# Side-chain swaps in a nanobody against an Asp23/Gls24 protein

The target was an Asp23/Gls24 family envelope stress response protein from Bacillota: MTTKIDNEYGSILISDNIVRTIASETAMTCYGIVGLAYKNLSDGFLMLLNKDNMSKGVKVYTKNNKIIIDLTVVLEYGTKIAVVCQNIIDTVKYSVENKTGLEVECVNVLVQDMRINEGK

The starting binder was a nanobody of 123 residues: EVQLVESGGGLVQPGGSLRLSCAASGFSSSDISSIGWVRRAPGKGEELVAQIIPYYGITWYADSVKGRFTISADISKNTAYLQMNSLRVEDTAVYYCARRVKSRPGGTVRQYWGQGTLVTVSS

Here is the predicted structure of the unmutated complex.
Amino acid sequence: MTTKIDNEYGSILISDNIVRTIASETAMTCYGIVGLAYKNLSDGFLMLLNKDNMSKGVKVYTKNNKIIIDLTVVLEYGTKIAVVCQNIIDTVKYSVENKTGLEVECVNVLVQDMRINEGK
Amino acid sequence: EVQLVESGGGLVQPGGSLRLSCAASGFSSSDISSIGWVRRAPGKGEELVAQIIPYYGITWYADSVKGRFTISADISKNTAYLQMNSLRVEDTAVYYCARRVKSRPGGTVRQYWGQGTLVTVSS
């Protein structure tokens, strides 16, 4: 899917894959996230994503000419989920809007699991 | 190897100000990173106070400190700052700098912590 931005000089076409890439890269920089994840409905396994499949943890939709971003995450155990997730939501929204010029209606975060991080 | 050194903690009266610094070494100018300040008070869990992603210039603050604290970064000095104004007794904690770094897009994220700097707010 592609979103179009028009200006007085022409048009910019931005694919969902670009939005997914910016969102996933930004989310991975946020405090408290262990990784993006994907739950395969066929076998029910939860998989932490790596560089080759990171976009599977991000879904992008267009509704009323605005972008909706869904993230599936694994968080570090012992953090306050609401605070960590609000940081992720705000940071991803701003990053996507700033880099692309698209309007993001919301960012939804599904916390699928929490894991202990011994580096604390 | 990245090392983080916090400084700027101390004793201050309510309403006062402090500026914390988090100096990093071993960081490449091509690394993508975020810097966060996390505080821990006795008998309480840790709290993410503020985060900055210098590449994007995006800042975030917990509700408990909005309007009073300002996070910033000086990329050329590899240093992040937390300006803390209008300090309150409940801001008393050890403040840790946390840095998440990846050396390339899609690379492995590593998280580093400093040793902490104590901030005490009391009369």

The site spanned two target helices, one bearing Glu25, Met28 and Thr29 and the other presenting residues from Val83 to Lys99, together with the loop from Cys30 to Ile33. The binder's CDR1 and CDR3 loops met the first helix, CDR2 lay along the second, and framework residues surrounded target Tyr31.

Numbering is sequential along each chain and follows no antibody scheme. All structures and binding changes came from computer predictions, with nothing measured at the bench. Each step began from the parent sequence, meaning the best design up to that point.

## CDR3 along the first helix and its loop

Pro105Glu in the binder's CDR3 was expected to leave affinity about intact. Proline had only grazed target Glu25, whereas the glutamate's backbone hydrogen-bonded to target Lys51. Binder Arg104 escaped the like charge of that lysine, but binder Lys102 and Gly106 lost hydrogen bonds to Glu25. Gains and losses may have cancelled, and the swap was not kept.

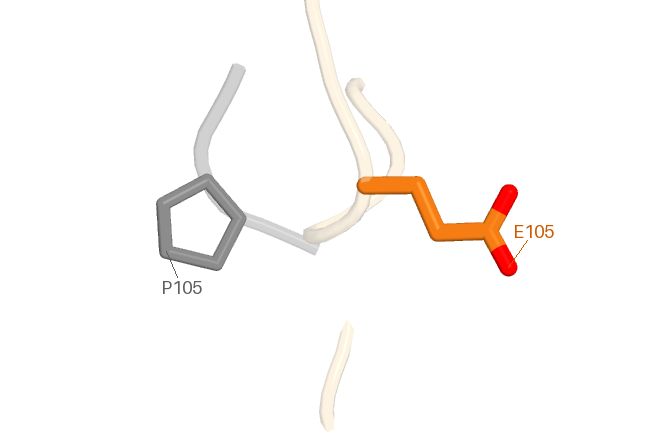
Pro105Glu, with the old binder laid onto the new pose, the old side chain gray and the new one orange; target residues, blue in close-ups, are too distant to appear. Here and below, any dashes link polar atoms that lie close in one sampled model; some don't hold up in repeat predictions, and the text doesn't count them.

The predicted effect of Arg100Ser, also in CDR3, was negative. Arginine had packed against target Cys30 and hydrogen-bonded to the backbone of Met28, Cys30 and Ile33. The variant could not be placed reliably, perhaps because serine was too short to reach that stretch. Arg100 stayed.

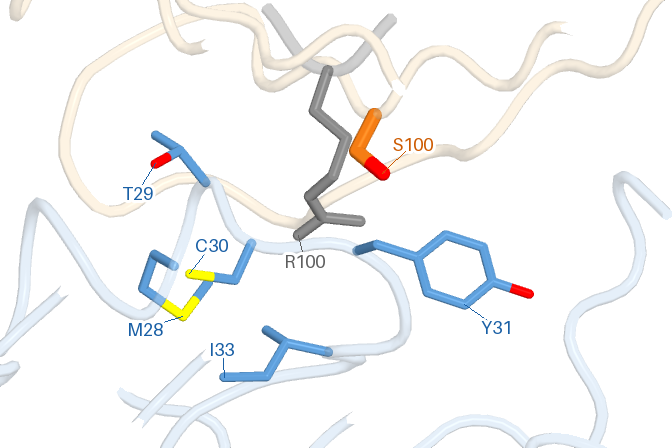
Arg100Ser beside target Met28, Thr29, Cys30, Tyr31 and Ile33.

All told, the Arg100Ala variant was modelled to bind far more weakly. Again no dependable pose emerged, and the swap was dropped. Alanine offers neither arginine's bulk nor its polar tip, and together the two truncations suggested that this position needed a large side chain.

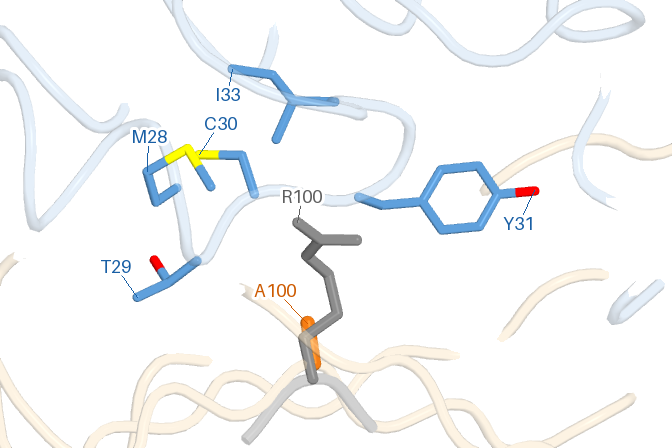
Arg100Ala laid onto the earlier design's pose, with target Met28 through Tyr31 and Ile33.

Lys102Leu in CDR3 was expected to raise affinity. Lysine had formed a salt bridge and a hydrogen bond with target Glu25; leucine instead lay against Glu25 and Met28. Packing also appeared between binder Ile32, Gln51 and Tyr56 and target Glu25, Cys30 and Ser95, respectively. Water competes with exposed ion pairs, so covering the nonpolar methionine may have been worth more than the charge. Leu102 entered the parent sequence.

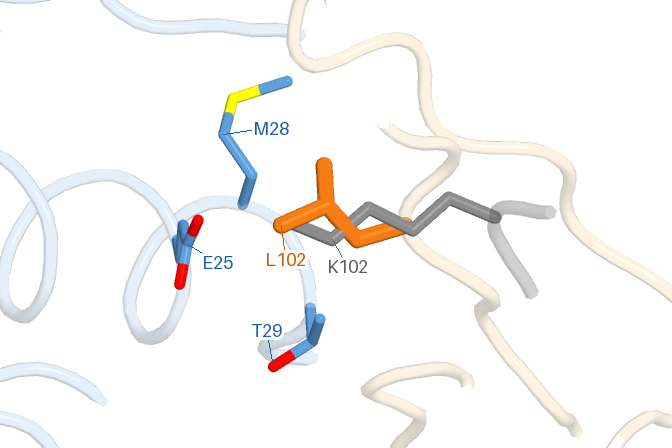
Lys102Leu with target Glu25, Met28 and Thr29.

## CDR2 along the second helix

The computed effect of Tyr55Phe in CDR2 was roughly neutral. Tyrosine had just brushed target Lys99, and phenylalanine hydrogen-bonded to it through its own backbone. The tyrosine hydroxyl thus seemed dispensable, but the parent sequence stood.

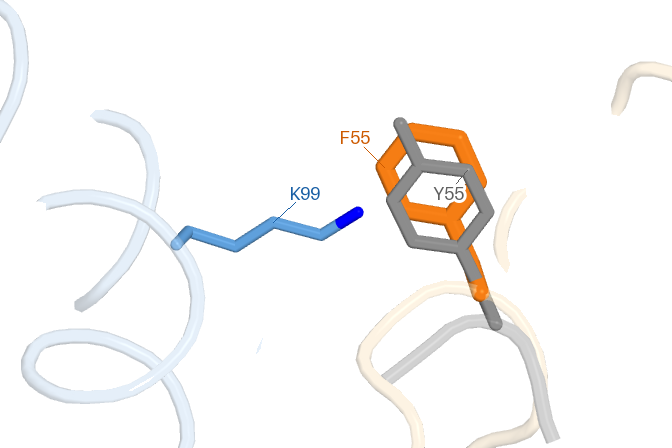
Tyr55Phe near target Lys99.

The Tyr55Arg variant was likewise predicted to bind much as before. Arginine found no lasting partner, and the packing recently gained by binder Ile32, Gln51 and Tyr56 disappeared. Tolerance of either a ring or a positive charge suggested that position 55 contributed little. Tyrosine was retained.

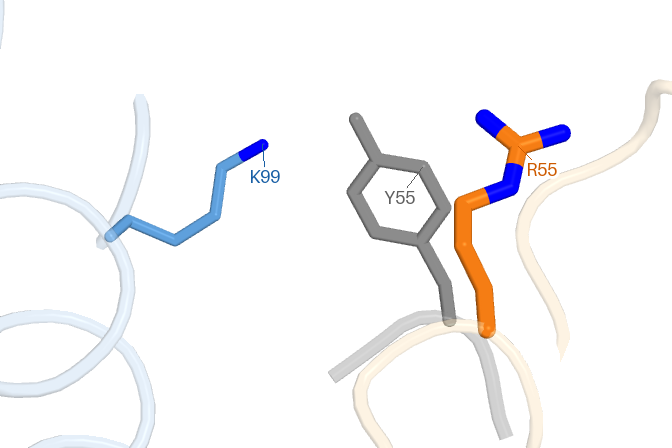
Tyr55Arg near target Lys99.

Gly57Val/Ile58Arg in CDR2 was expected to lower affinity sharply. Gly57 had made no stable contact, while Ile58 had rested on target Thr91, Tyr94 and Ser95. The variant gave no trustworthy pose and was discarded. Arginine may have suited that uncharged patch poorly, or valine may have strained a backbone that relied on glycine's flexibility; the pair could not separate these causes.

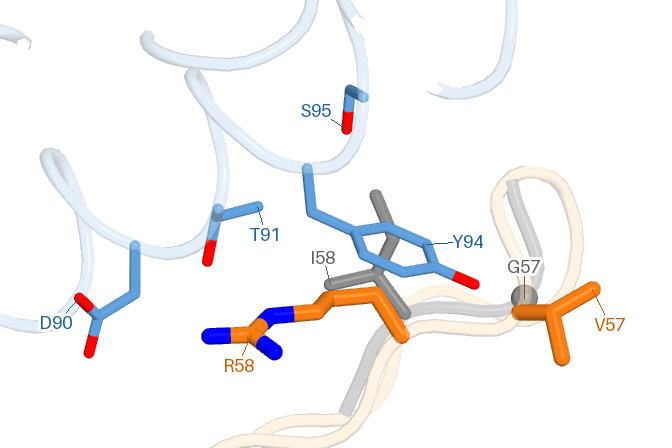
Gly57Val/Ile58Arg with target Asp90, Thr91, Tyr94 and Ser95.

## CDR1 and the tip of CDR3

The modelled effect of Ile32Phe in CDR1 was positive. Isoleucine had packed against target Glu25 alone, whereas phenylalanine also covered Thr29, one helical turn along. The broader surface apparently outweighed the loss of binder Gln51's packing on target Cys30 and of a salt bridge from binder Arg104 to Glu25. Phe32 was carried forward.

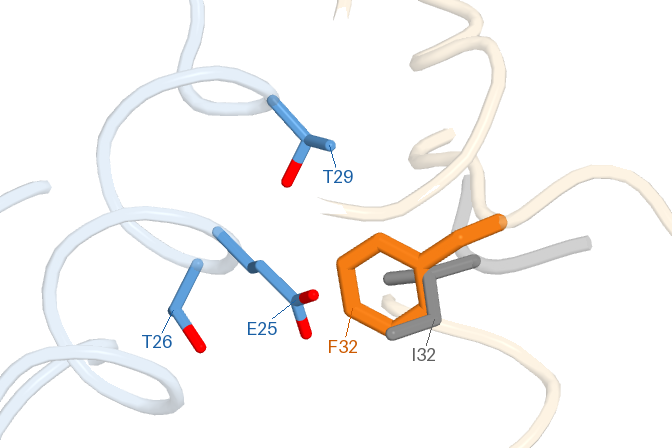
Ile32Phe with target Glu25, Thr26 and Thr29.

Overall, the CDR3 variant Gly106Thr was predicted to bind more strongly. Both residues made the same main-chain hydrogen bond with target Lys51, so the local contact did not explain the gain. However, the Gln51 and Arg104 contacts lost in the previous step returned, possibly because threonine stiffened the loop. Thr106 joined the parent sequence.

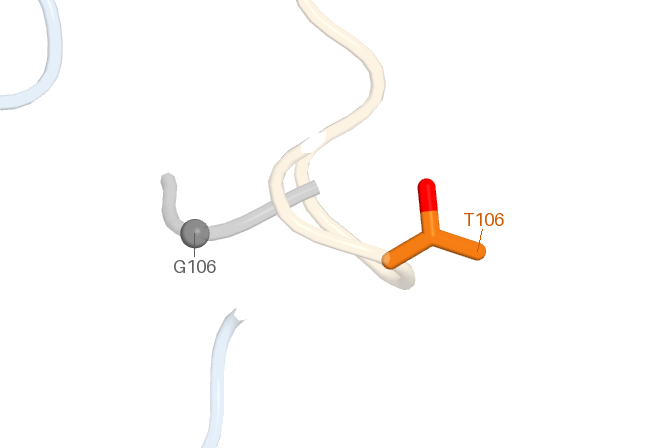
Gly106Thr, with the old binder laid onto the new pose and no target residue near enough to draw.

Phe32Ile, reversing the CDR1 swap, was expected to lower affinity. The ring had by now spread over target Glu25, Thr26 and Thr29, while isoleucine scarcely reached Glu25 and Thr29. This supported the value of a broad side chain against the helix, and Phe32 remained.

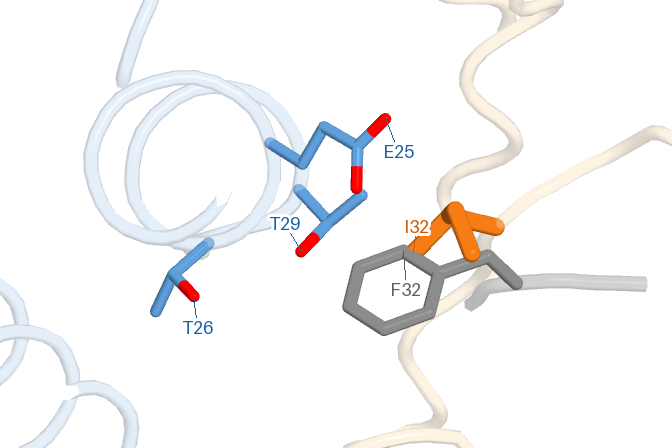
Phe32Ile with target Glu25, Thr26 and Thr29.

The predicted effect of Pro105Glu, repeated on the updated parent sequence, was about neutral. Proline and glutamate each only skimmed target Lys51, and the added negative charge formed no salt bridge with it. Proline stayed.

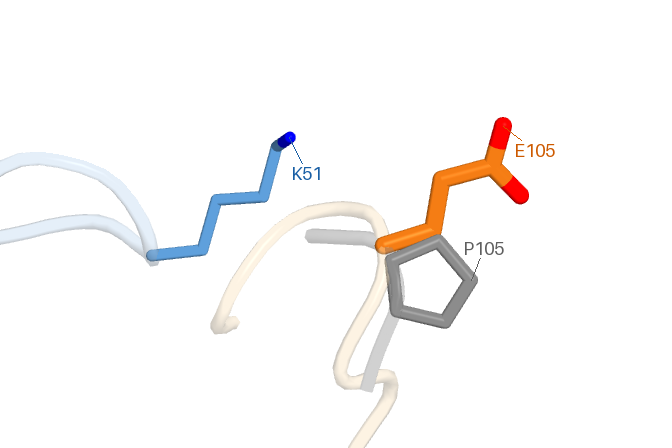
Pro105Glu near target Lys51.

## Around the target's Tyr31 loop and between the helices

Taken together, Ile58Val/Arg100Tyr, spanning CDR2 and CDR3, was modelled to strengthen binding. Valine kept isoleucine's packing on target Thr91, Tyr94 and Ser95 but gave up a contact with Asn98. Tyrosine exchanged arginine's hydrogen bonds for one to the backbone of target Gly32, and extended the packing from Thr29 and Cys30 to Tyr31 and Ile33.

Elsewhere, binder Tyr56 and Gln111 gained hydrogen bonds to target Glu25 and Glu76, respectively, and binder Leu102 regained target Met28. An aromatic ring plausibly fitted the loop well, though neither swap was tested alone. Both were kept.

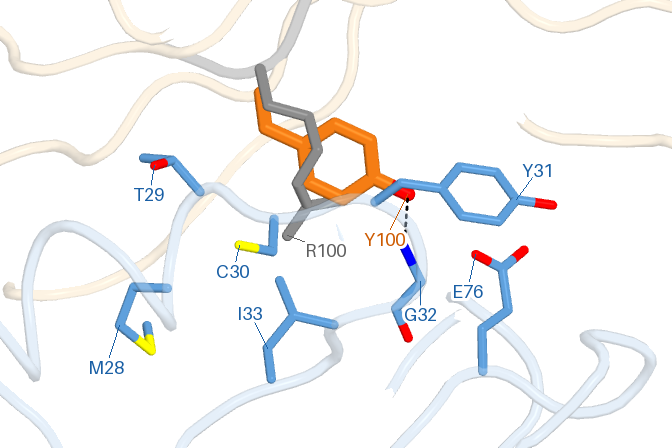
Arg100Tyr with target Met28 through Ile33 and Glu76.

Gln51Arg in CDR2 was expected to lower affinity greatly. Glutamine had touched target Cys30 and linked the loop to the second helix, hydrogen-bonding to the Tyr31 backbone and to Asn87. No reliable pose was found with arginine, which was probably too long or too charged for that space. Gln51 stayed.

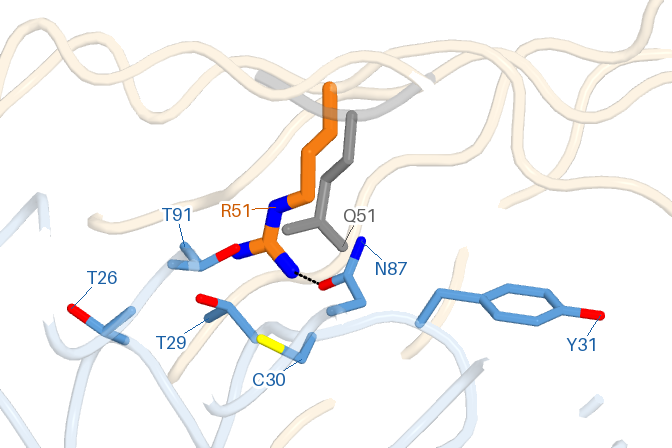
Gln51Arg with target Thr26, Thr29, Cys30, Tyr31, Asn87 and Thr91.

The computed effect of Ile53Val/Arg110Lys, in CDR2 and CDR3, was close to neutral. Ile53 had packed against target Thr26 and Thr91, while the shorter valine only grazed Thr91. Lysine lost Arg110's faint contact with target Gly119. A new hydrogen bond from the backbone of binder Tyr56 to target Asn98 may have compensated. Neither swap was adopted.

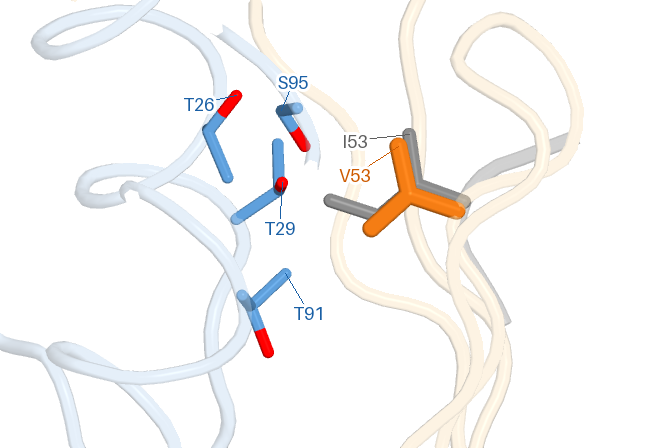
Ile53Val with target Thr26, Thr29, Thr91 and Ser95.

All told, the Gln51Tyr/Tyr100Arg variant was predicted to bind far more weakly. Tyr51 gave up glutamine's bond to the target Tyr31 backbone, yet packed on that residue and hydrogen-bonded to Asn87 and Thr91. Arg100 traded the Gly32 bond for arginine's bonds to the Met28, Cys30 and Ile33 backbone, adding a salt bridge to target Glu76.

Meanwhile, binder framework residues Val38 and Glu46 lost their hold on target Tyr31. That disturbance may have outweighed the local gains, though it could not be pinned on either swap. The parent sequence was unchanged.

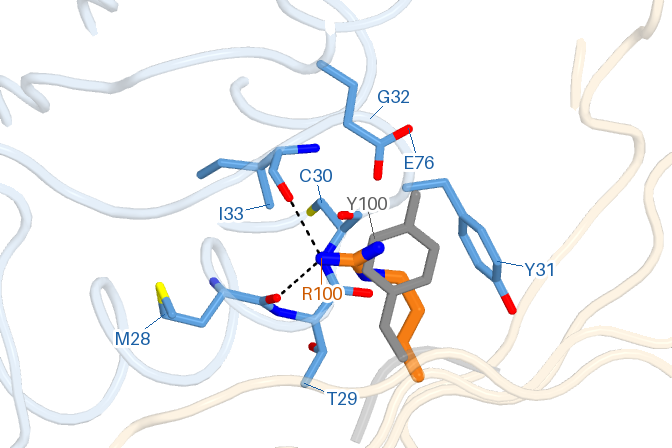
Tyr100Arg with target Met28 through Ile33 and Glu76.

Phe32Tyr/Ile53Ser, in CDR1 and CDR2, was expected to lower affinity. Tyrosine preserved the ring's packing on target Glu25 and Thr29, but serine lost Thr26 and hardly met Thr91. New contacts from binder Tyr55 and Tyr56 to target Lys99 and Asn98 did not rescue it. Since the Val53 variant had tolerated a similar loss of packing, added polarity at either position may have been the cost. Both swaps were dropped.

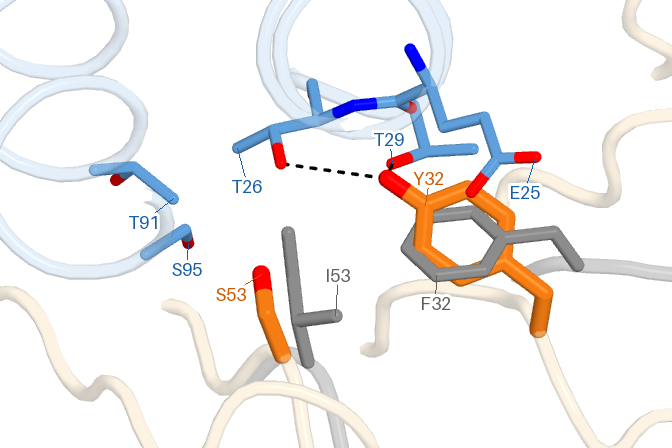
Phe32Tyr/Ile53Ser with target Glu25, Thr26, Thr29, Thr91 and Ser95.

## The whole interface

The best design carried Ile32Phe/Ile58Val/Arg100Tyr/Lys102Leu/Gly106Thr. It was predicted to bind far more strongly than the start, with a confidently modelled interface.

Its sequence was: EVQLVESGGGLVQPGGSLRLSCAASGFSSSDFSSIGWVRRAPGKGEELVAQIIPYYGVTWYADSVKGRFTISADISKNTAYLQMNSLRVEDTAVYYCARYVLSRPTGTVRQYWGQGTLVTVSS

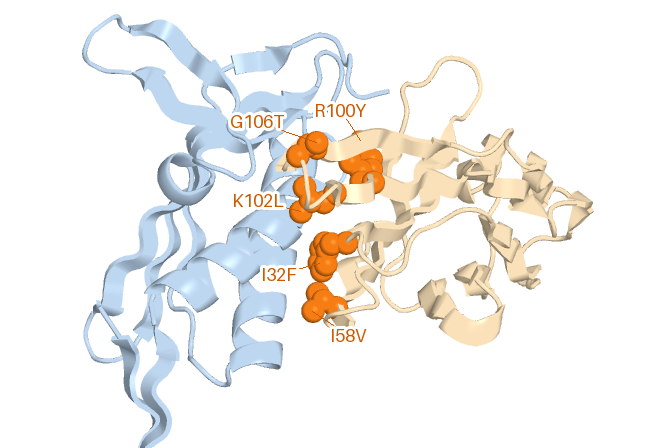
The final complex, with the target pale blue, the binder pale orange and side chains that differ from the start as orange spheres.

The predictions favored nonpolar cover for the target's first helix, with phenylalanine at binder position 32 and leucine at 102, plus threonine over glycine at 106. At the target's Tyr31 loop, they favored glutamine at 51, undisturbed framework contacts from Val38 and Glu46, and a large residue at 100. Tyrosine did best there when paired with valine at 58, a compact hydrophobic residue against the second helix.

Binder positions 55 and 105 were indifferent to the swaps tried. The changes to avoid, by these predictions, were small residues at 100, arginine at 51, a return to isoleucine at 32, and the pairs Gly57Val/Ile58Arg, Gln51Tyr/Tyr100Arg and Phe32Tyr/Ile53Ser.